Target, a uracil DNA glycosylase superfamily protein from Pseudomonadota: MPNSLSIFYHHAHVDEPKSLGDTAILTHRLAQLSVSHIAPLTAFVEDLRSQRNLTHEIPHFDPFDGGTLAECLFLLEAPGSRAVESGFISRNNPDETAKNFFTFNREAGLDRRRTVVWNVVPWYVGTGQKIRPVTLKDIRDAEPALRSLLPLLPNLKVVVLVGQKPPERKRCFGN

Starting binder, a 113-residue nanobody numbered sequentially along its chain: EVQLVESGGGVVQPGGSLRLSCVASRITISRNSNAWYRQTPGNQRDWLATITRGGSTYYADSVKGRFTVSRDNAKNTVYLQMNSLRPEDTALYYCRDYNGDYWGQGTLVTVSS

A model of the two together, with the target as the first chain:
Amino acid sequence: MPNSLSIFYHHAHVDEPKSLGDTAILTHRLAQLSVSHIAPLTAFVEDLRSQRNLTHEIPHFDPFDGGTLAECLFLLEAPGSRAVESGFISRNNPDETAKNFFTFNREAGLDRRRTVVWNVVPWYVGTGQKIRPVTLKDIRDAEPALRSLLPLLPNLKVVVLVGQKPPERKRCFGN
Amino acid sequence: EVQLVESGGGVVQPGGSLRLSCVASRITISRNSNAWYRQTPGNQRDWLATITRGGSTYYADSVKGRFTVSRDNAKNTVYLQMNSLRPEDTALYYCRDYNGDYWGQGTLVTVSS
């Protein structure tokens, strides 16, 4: 029988579509929030959570991605309900958008450890299970957070905007 | 102009301790996370420790258990207590505020046998 350390090691390395739907895998991912390439981003999320009220759900960066070492940032629009439930912005979340993103990156041969995934608006913009469209006000409210994030990604070479991309977002990244 | 000024560096024998200070002006250090980094010649700055706005602390594996980050909001100061120092801890040490990407000038720590 495998010992408990061997079992823990296996769950900590599971990288499959929708795998964060499994409670054991999720628990092992949560235990990695303090690893070196992620911890500064975990701190960033904690700052955001403190600055906003508890009605705004802000998931963490995924320890399986590149974190502070990433060369490519994928910016999605806002967290979905599965990201809020898992607590992660992750291509391993149990939803179809995450699965499609996982598959596209795997097929493109992009090593996830060279990438990081985040949102233009870091907090959930719905009530309960009912998400709403992101507004221009949401994007403007979120701009300071994005500006504070970018210095935490010193190796960043490219930003890929996924989904809706209002022109004002491009101005936020430039001077 | 925002300034972060590190102090407390010096020469110490292996196994010794030092306490670094980072005094900030023109920003309120408690509004964002603060971090310590170190750098050796020819290398990128290595992250060591972060204290969040809410007071949570995070450490790089290389210093966990030996270094402690703390903050005194009344003095607008971040500290790094370094215990059980080793020769590989020799570096220029920097503090940083997460808002606006502000860095200090650095304070030199030499751990020498």

The site was mostly helical. One stretch of the target, from Ala39 to Gln51, presented small and nonpolar side chains beside the acids Glu46 and Asp47. A second contributed Ser148, Pro151 and Leu152, and loops added Ser34, Ser36 and Asn155. All structures and effects on binding described here were computed, reflecting a model's judgment of the interface rather than any measurement.

## Round 1: S56N

The CDR2 change S56N ranked far better than the starting design and became the running best. Asparagine kept the hydrogen bond that serine had made to the target's Glu46, while the binder's Asp61 gained a backbone hydrogen bond to the target's Ser36. An amide is a reasonable partner for a carboxylate, but these contacts did not explain so large a gain.

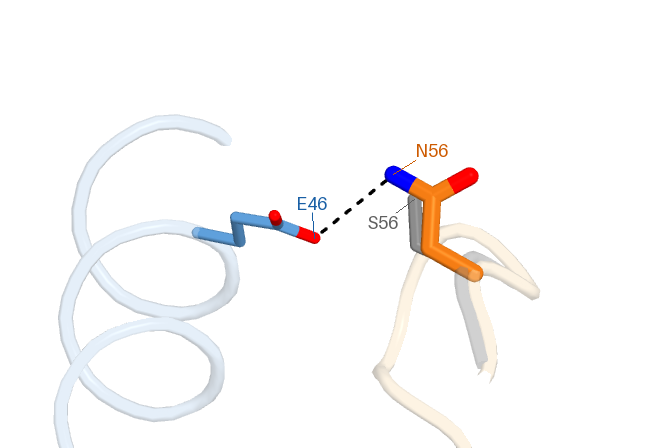
S56N beside the target's Glu46, with the old side chain in gray, the new in orange and target residues in blue. Here and below, any dashes link polar atoms that lie close in one sampled model; the discussion ignores those that don't recur across predictions.

## Round 2: R31P

R31P, in CDR1, was computed to be unfavorable and was dropped. Both arginine and proline only grazed the target's Gln51. The losses lay elsewhere: the binder's Arg53 lost its packing against Gln51, and its Arg96 no longer rested on the target's Pro151. Proline's backbone restraint may have shifted the neighboring loops.

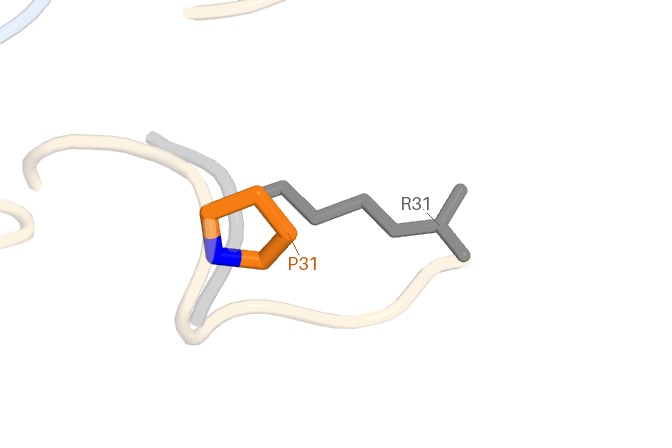
R31P, with no target residue near enough to be drawn.

## Round 3: N32F and T52L

Together, N32F in CDR1 and T52L in CDR2 ranked far worse, and neither was kept. Asn32 had hydrogen-bonded to the target's Gln51, and Thr52 had rested against its Ala43. The variant could not be placed reliably, so its contacts were unknown. Lost polarity or added bulk could have been responsible, at either position.

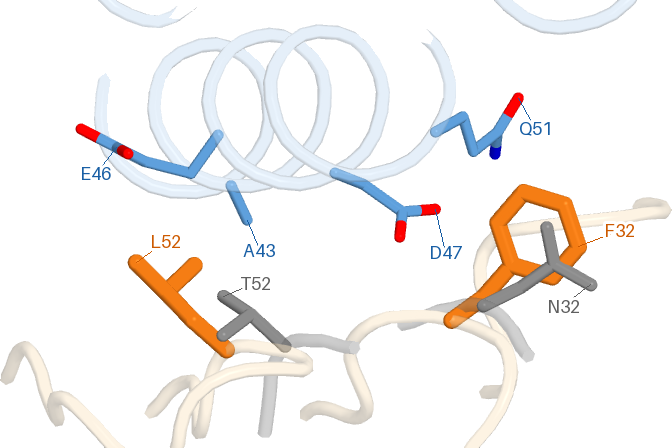
T52L and N32F with the target's Ala43, Glu46, Asp47 and Gln51.

## Round 4: S33H

S33H was predicted to destabilize the complex greatly and was discarded. Ser33, in CDR1, had hydrogen-bonded to the target's Asp47 through both backbone and side chain. With histidine, no dependable binding arrangement emerged. An imidazole ring was probably too large for a position held so close to the helix.

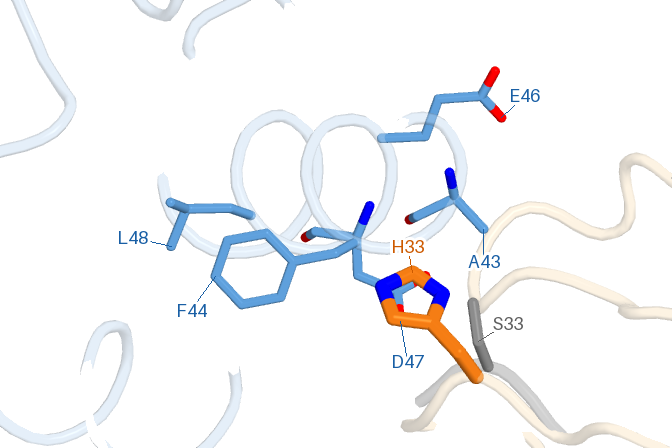
S33H, laid onto the earlier design's pose, with the target's Ala43, Phe44, Glu46, Asp47 and Leu48.

## Round 5: N32T and N99L

Pairing N32T in CDR1 with N99L in CDR3 was expected to hurt badly, so the running best stood. Asn32 had bonded to the target's Gln51, whereas Asn99 had only brushed its Ser148. The variant's position on the target was uncertain. Both pairs that replaced Asn32 fared poorly, hinting that its amide mattered, but it was never changed alone.

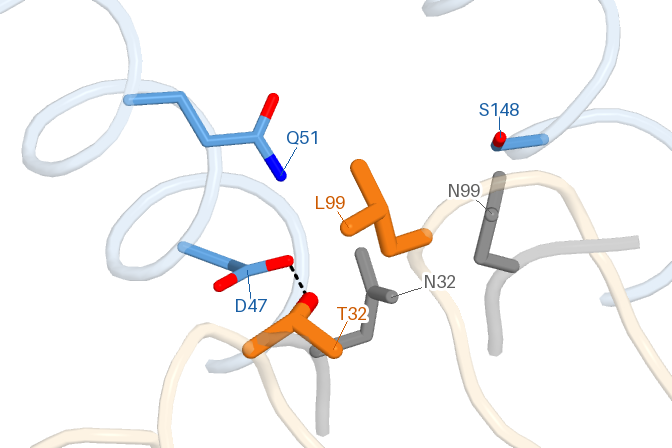
N99L and N32T with the target's Asp47, Gln51 and Ser148.

## Round 6: I29V and D101G

I29V in CDR1 and D101G in CDR3 ranked better as a pair, and both were carried forward. Position 29 had no lasting contact with the target before or after. Asp101 had leaned on the target's Pro151, which glycine scarcely reached. Removing a charge beside a nonpolar ring may have helped, although no new contact explained the gain and neither change was isolated.

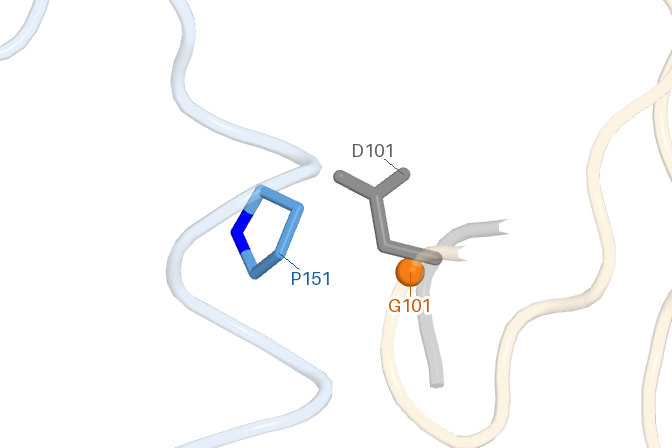
D101G beside the target's Pro151.

## Round 7: Y98W

The CDR3 change Y98W was computed to be strongly unfavorable and was rejected. Tyr98 had bridged the two helical stretches, lying against the target's Ala43, Phe44 and Leu152 and hydrogen-bonding to the backbone of Pro40. Tryptophan left the model unsure of the pose. Its larger ring and missing hydroxyl probably could not reproduce that fit.

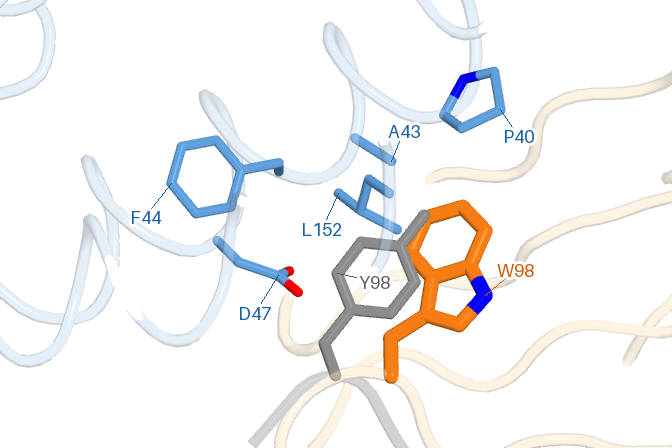
Y98W among the target's Pro40, Ala43, Phe44, Asp47 and Leu152.

## Round 8: T52S and G54P

Two CDR2 changes, T52S and G54P, were together predicted to stabilize the complex and entered the running best. Ser52 kept threonine's contacts with the target's Ala43 and Glu46 and added a hydrogen bond to Glu46. Pro54 settled against that same glutamate, where glycine had made no steady contact.

Nearby, the binder's Asn56 gained packing against Glu46 and its Arg53 against the target's Ser50, although the bond from its Asp61 to the target's Ser36 was lost. The loop appeared to fit more closely around the acid, with the credit belonging to the pair.

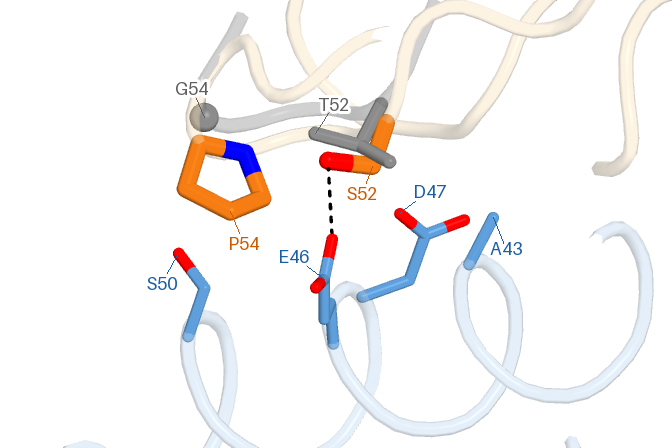
T52S and G54P with the target's Ala43, Glu46, Asp47 and Ser50.

## Round 9: Y98R

Y98R ranked far worse and was not retained. Arginine formed a salt bridge with the target's Asp47, touched Phe44 and hydrogen-bonded to Ser148, as the binder's Asn99 now did too. However, tyrosine's bond to the Pro40 backbone and its packing against Ala43 and Leu152 disappeared, along with the bond between the binder's Gln44 and the target's Asn155. A new charge pair evidently could not replace an aromatic ring in this largely nonpolar spot.

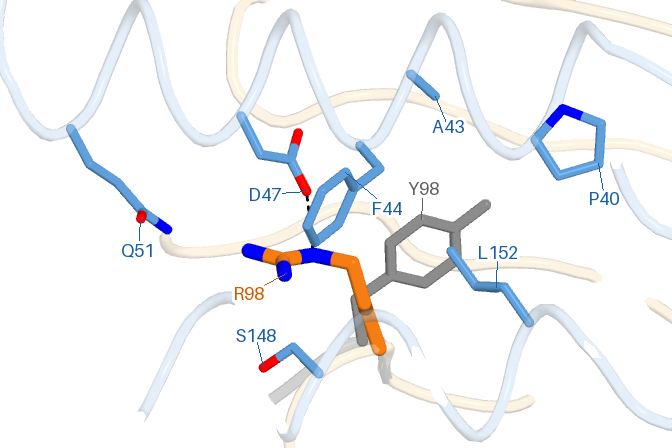
Y98R among the target's Pro40, Ala43, Phe44, Asp47, Gln51, Ser148 and Leu152.

## Round 10: S52N and Y98F

The combination of S52N and Y98F was expected to hurt severely and was set aside. No trustworthy pose was found. Phenylalanine lacked the hydroxyl that could bond to the target's Pro40 backbone, and asparagine brought extra bulk where Ser52 had fitted against the target's Ala43 and Glu46. Either could have caused the decline.

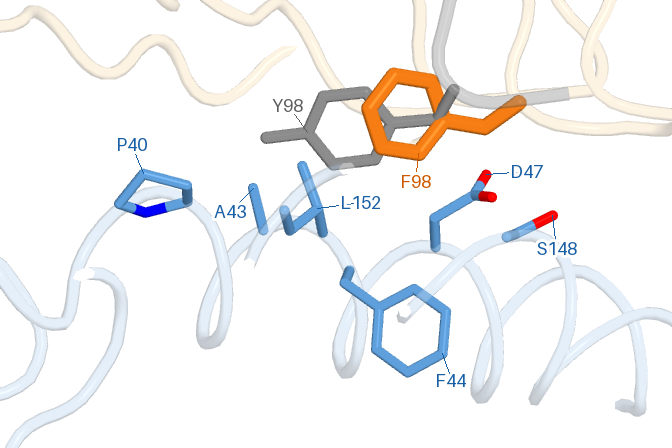
Y98F among the target's Pro40, Ala43, Phe44, Asp47, Ser148 and Leu152.

## Round 11: N56S

The reversion N56S ranked about the same, and Asn56 stayed. Serine preserved the hydrogen bond to the target's Glu46 but lost the packing, while the binder's Asp61 regained its bond to the target's Ser36. Asparagine's advantage in round 1 thus seemed to depend on context, perhaps fading once Ser52 and Pro54 also engaged Glu46.

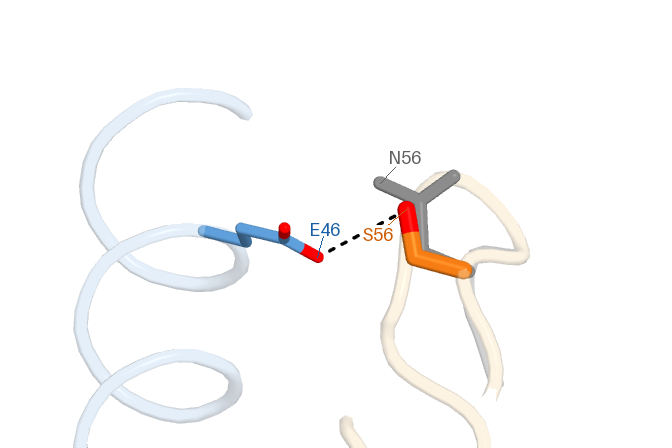
N56S beside the target's Glu46.

## Round 12: R96D and Y98W

Making R96D and Y98W together in CDR3 was predicted to destabilize the complex markedly, and both were dropped. Arg96 had lain across the target's Pro151 and Leu152, but the shorter aspartate made no steady contact. Trp98 touched the target's Pro40, Ala43 and Leu152, yet lost Phe44 and the hydrogen bonds to Pro40 and Ser148. The binder's Asp61 again bonded to the target's Ser36. Since Y98W had already ranked far worse alone, the cost of R96D remained unclear.

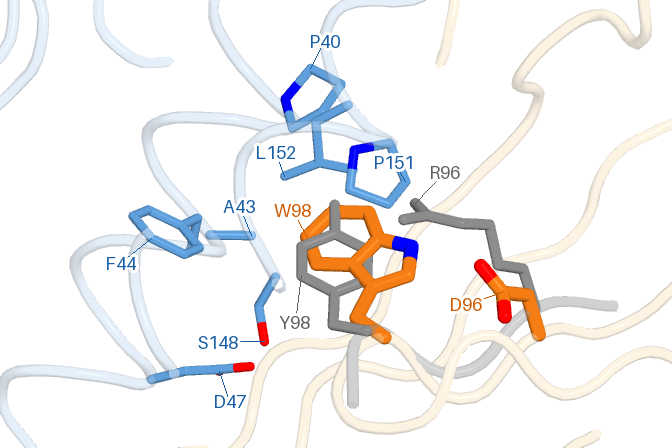
Y98W and R96D with the target's Pro40, Ala43, Phe44, Asp47, Ser148, Pro151 and Leu152.

## Round 13: R53G

R53G, in CDR2, was computed to be roughly neutral, and the running best kept arginine. Its side chain had extended along the target's Asp47, Ser50 and Gln51, hydrogen-bonding to Ser50. Glycine retained only the backbone hydrogen bond to Asp47, suggesting that the side chain contributed less than its contacts implied.

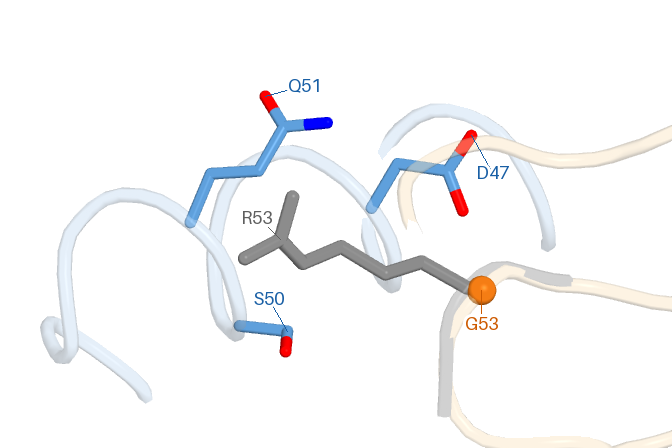
R53G with the target's Asp47, Ser50 and Gln51.

## Round 14: T50L

T50L, also in CDR2, ranked worse and was not adopted. Threonine had just skimmed the target's Ala43, whereas leucine pressed against Pro40 and Ala43. The binder's Asp61 regained its bond to the target's Ser36, but its Tyr98 lost a backbone hydrogen bond to the target's Ser148. The extra bulk may have nudged the binder out of position.

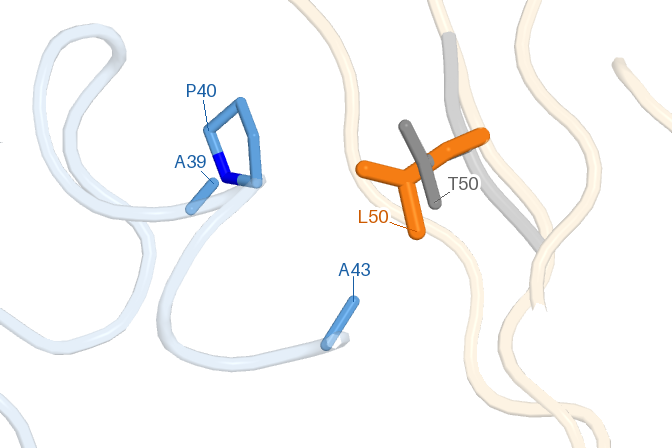
T50L with the target's Ala39, Pro40 and Ala43.

## Round 15: R53I

R53I was computed to be highly unfavorable, and arginine remained. Isoleucine kept the backbone bond and packing with the target's Asp47 but lost Ser50 and Gln51, and the binder's Gln44 lost its bond to the target's Asn155. Because glycine had been tolerated, the absence of arginine was an insufficient explanation. More likely, a branched nonpolar side chain strained the loop or sat poorly beside the acid.

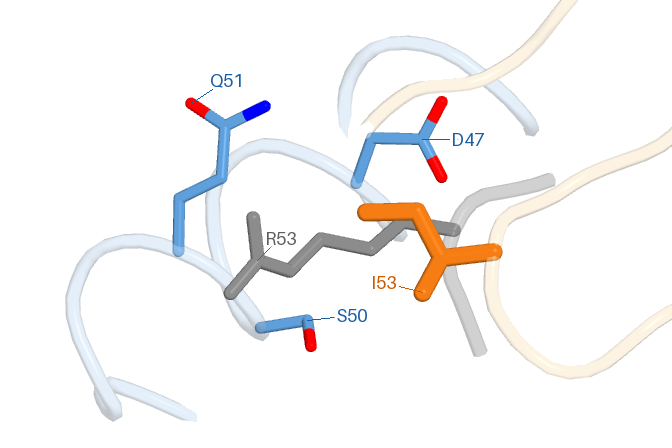
R53I with the target's Asp47, Ser50 and Gln51.

## Round 16: Y58W and G101T

Y58W in CDR2, combined with G101T in CDR3, was expected to hurt, and neither was kept. Tryptophan covered the same target residues as tyrosine (Ser34, Ala39, Thr42, Ala43 and Glu46) but traded the hydrogen bond to Glu46 for one to Ser34. The binder's Ser52 also lost its packing against Glu46. Thr101, like glycine, hardly met the target's Pro151. A looser hold on Glu46 was a plausible cause, though the changes were not separated.

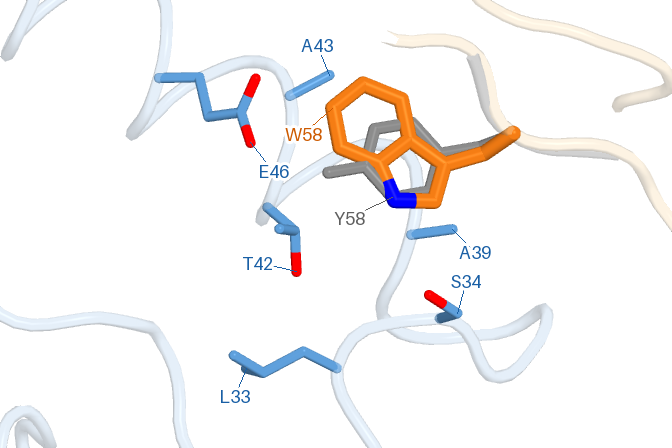
Y58W among the target's Leu33, Ser34, Ala39, Thr42, Ala43 and Glu46.

## The resulting design

The best design overall carried I29V, T52S, G54P, S56N and D101G. It ranked far better than the start, and its interface was predicted with confidence.

Final sequence: EVQLVESGGGVVQPGGSLRLSCVASRITVSRNSNAWYRQTPGNQRDWLATISRPGNTYYADSVKGRFTVSRDNAKNTVYLQMNSLRPEDTALYYCRDYNGGYWGQGTLVTVSS

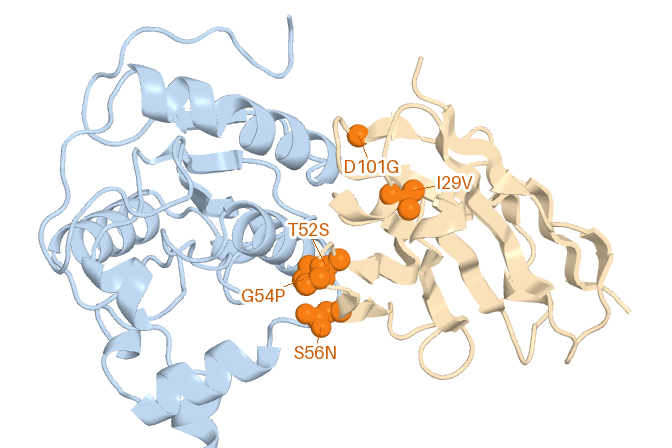
The whole final complex, with the target in pale blue, the binder in pale orange and side chains differing from the start as orange spheres.

## What the predictions favored

The predictions favored tyrosine at binder position 98, with its ring against the target's Ala43, Phe44 and Leu152 and its hydroxyl within reach of the Pro40 backbone. Around the target's Glu46 they favored neutral hydrogen-bond donors: Ser52, Tyr58 and either asparagine or serine at 56, with Pro54 alongside. The target's Asp47 was best met by a small serine at 33 and by the backbone at 53, where arginine or glycine served.

The binder's Arg96 covered the target's Pro151 and Leu152, with glycine nearby at 101. From the framework, Trp47 lay against the target's Ser36, Ala39 and Pro40, and Gln44 bonded to its Asn155, though neither framework position was varied.

The changes to avoid were extra bulk at binder positions 33 and 50, isoleucine at 53, proline at 31, and tryptophan or arginine at 98. Replacing Asn32 or Tyr58 also looked risky, on the weaker evidence of paired changes. Overall, the modelled interface favored compact polar groups at the target's acids and well-fitted tyrosines on its nonpolar helical surface.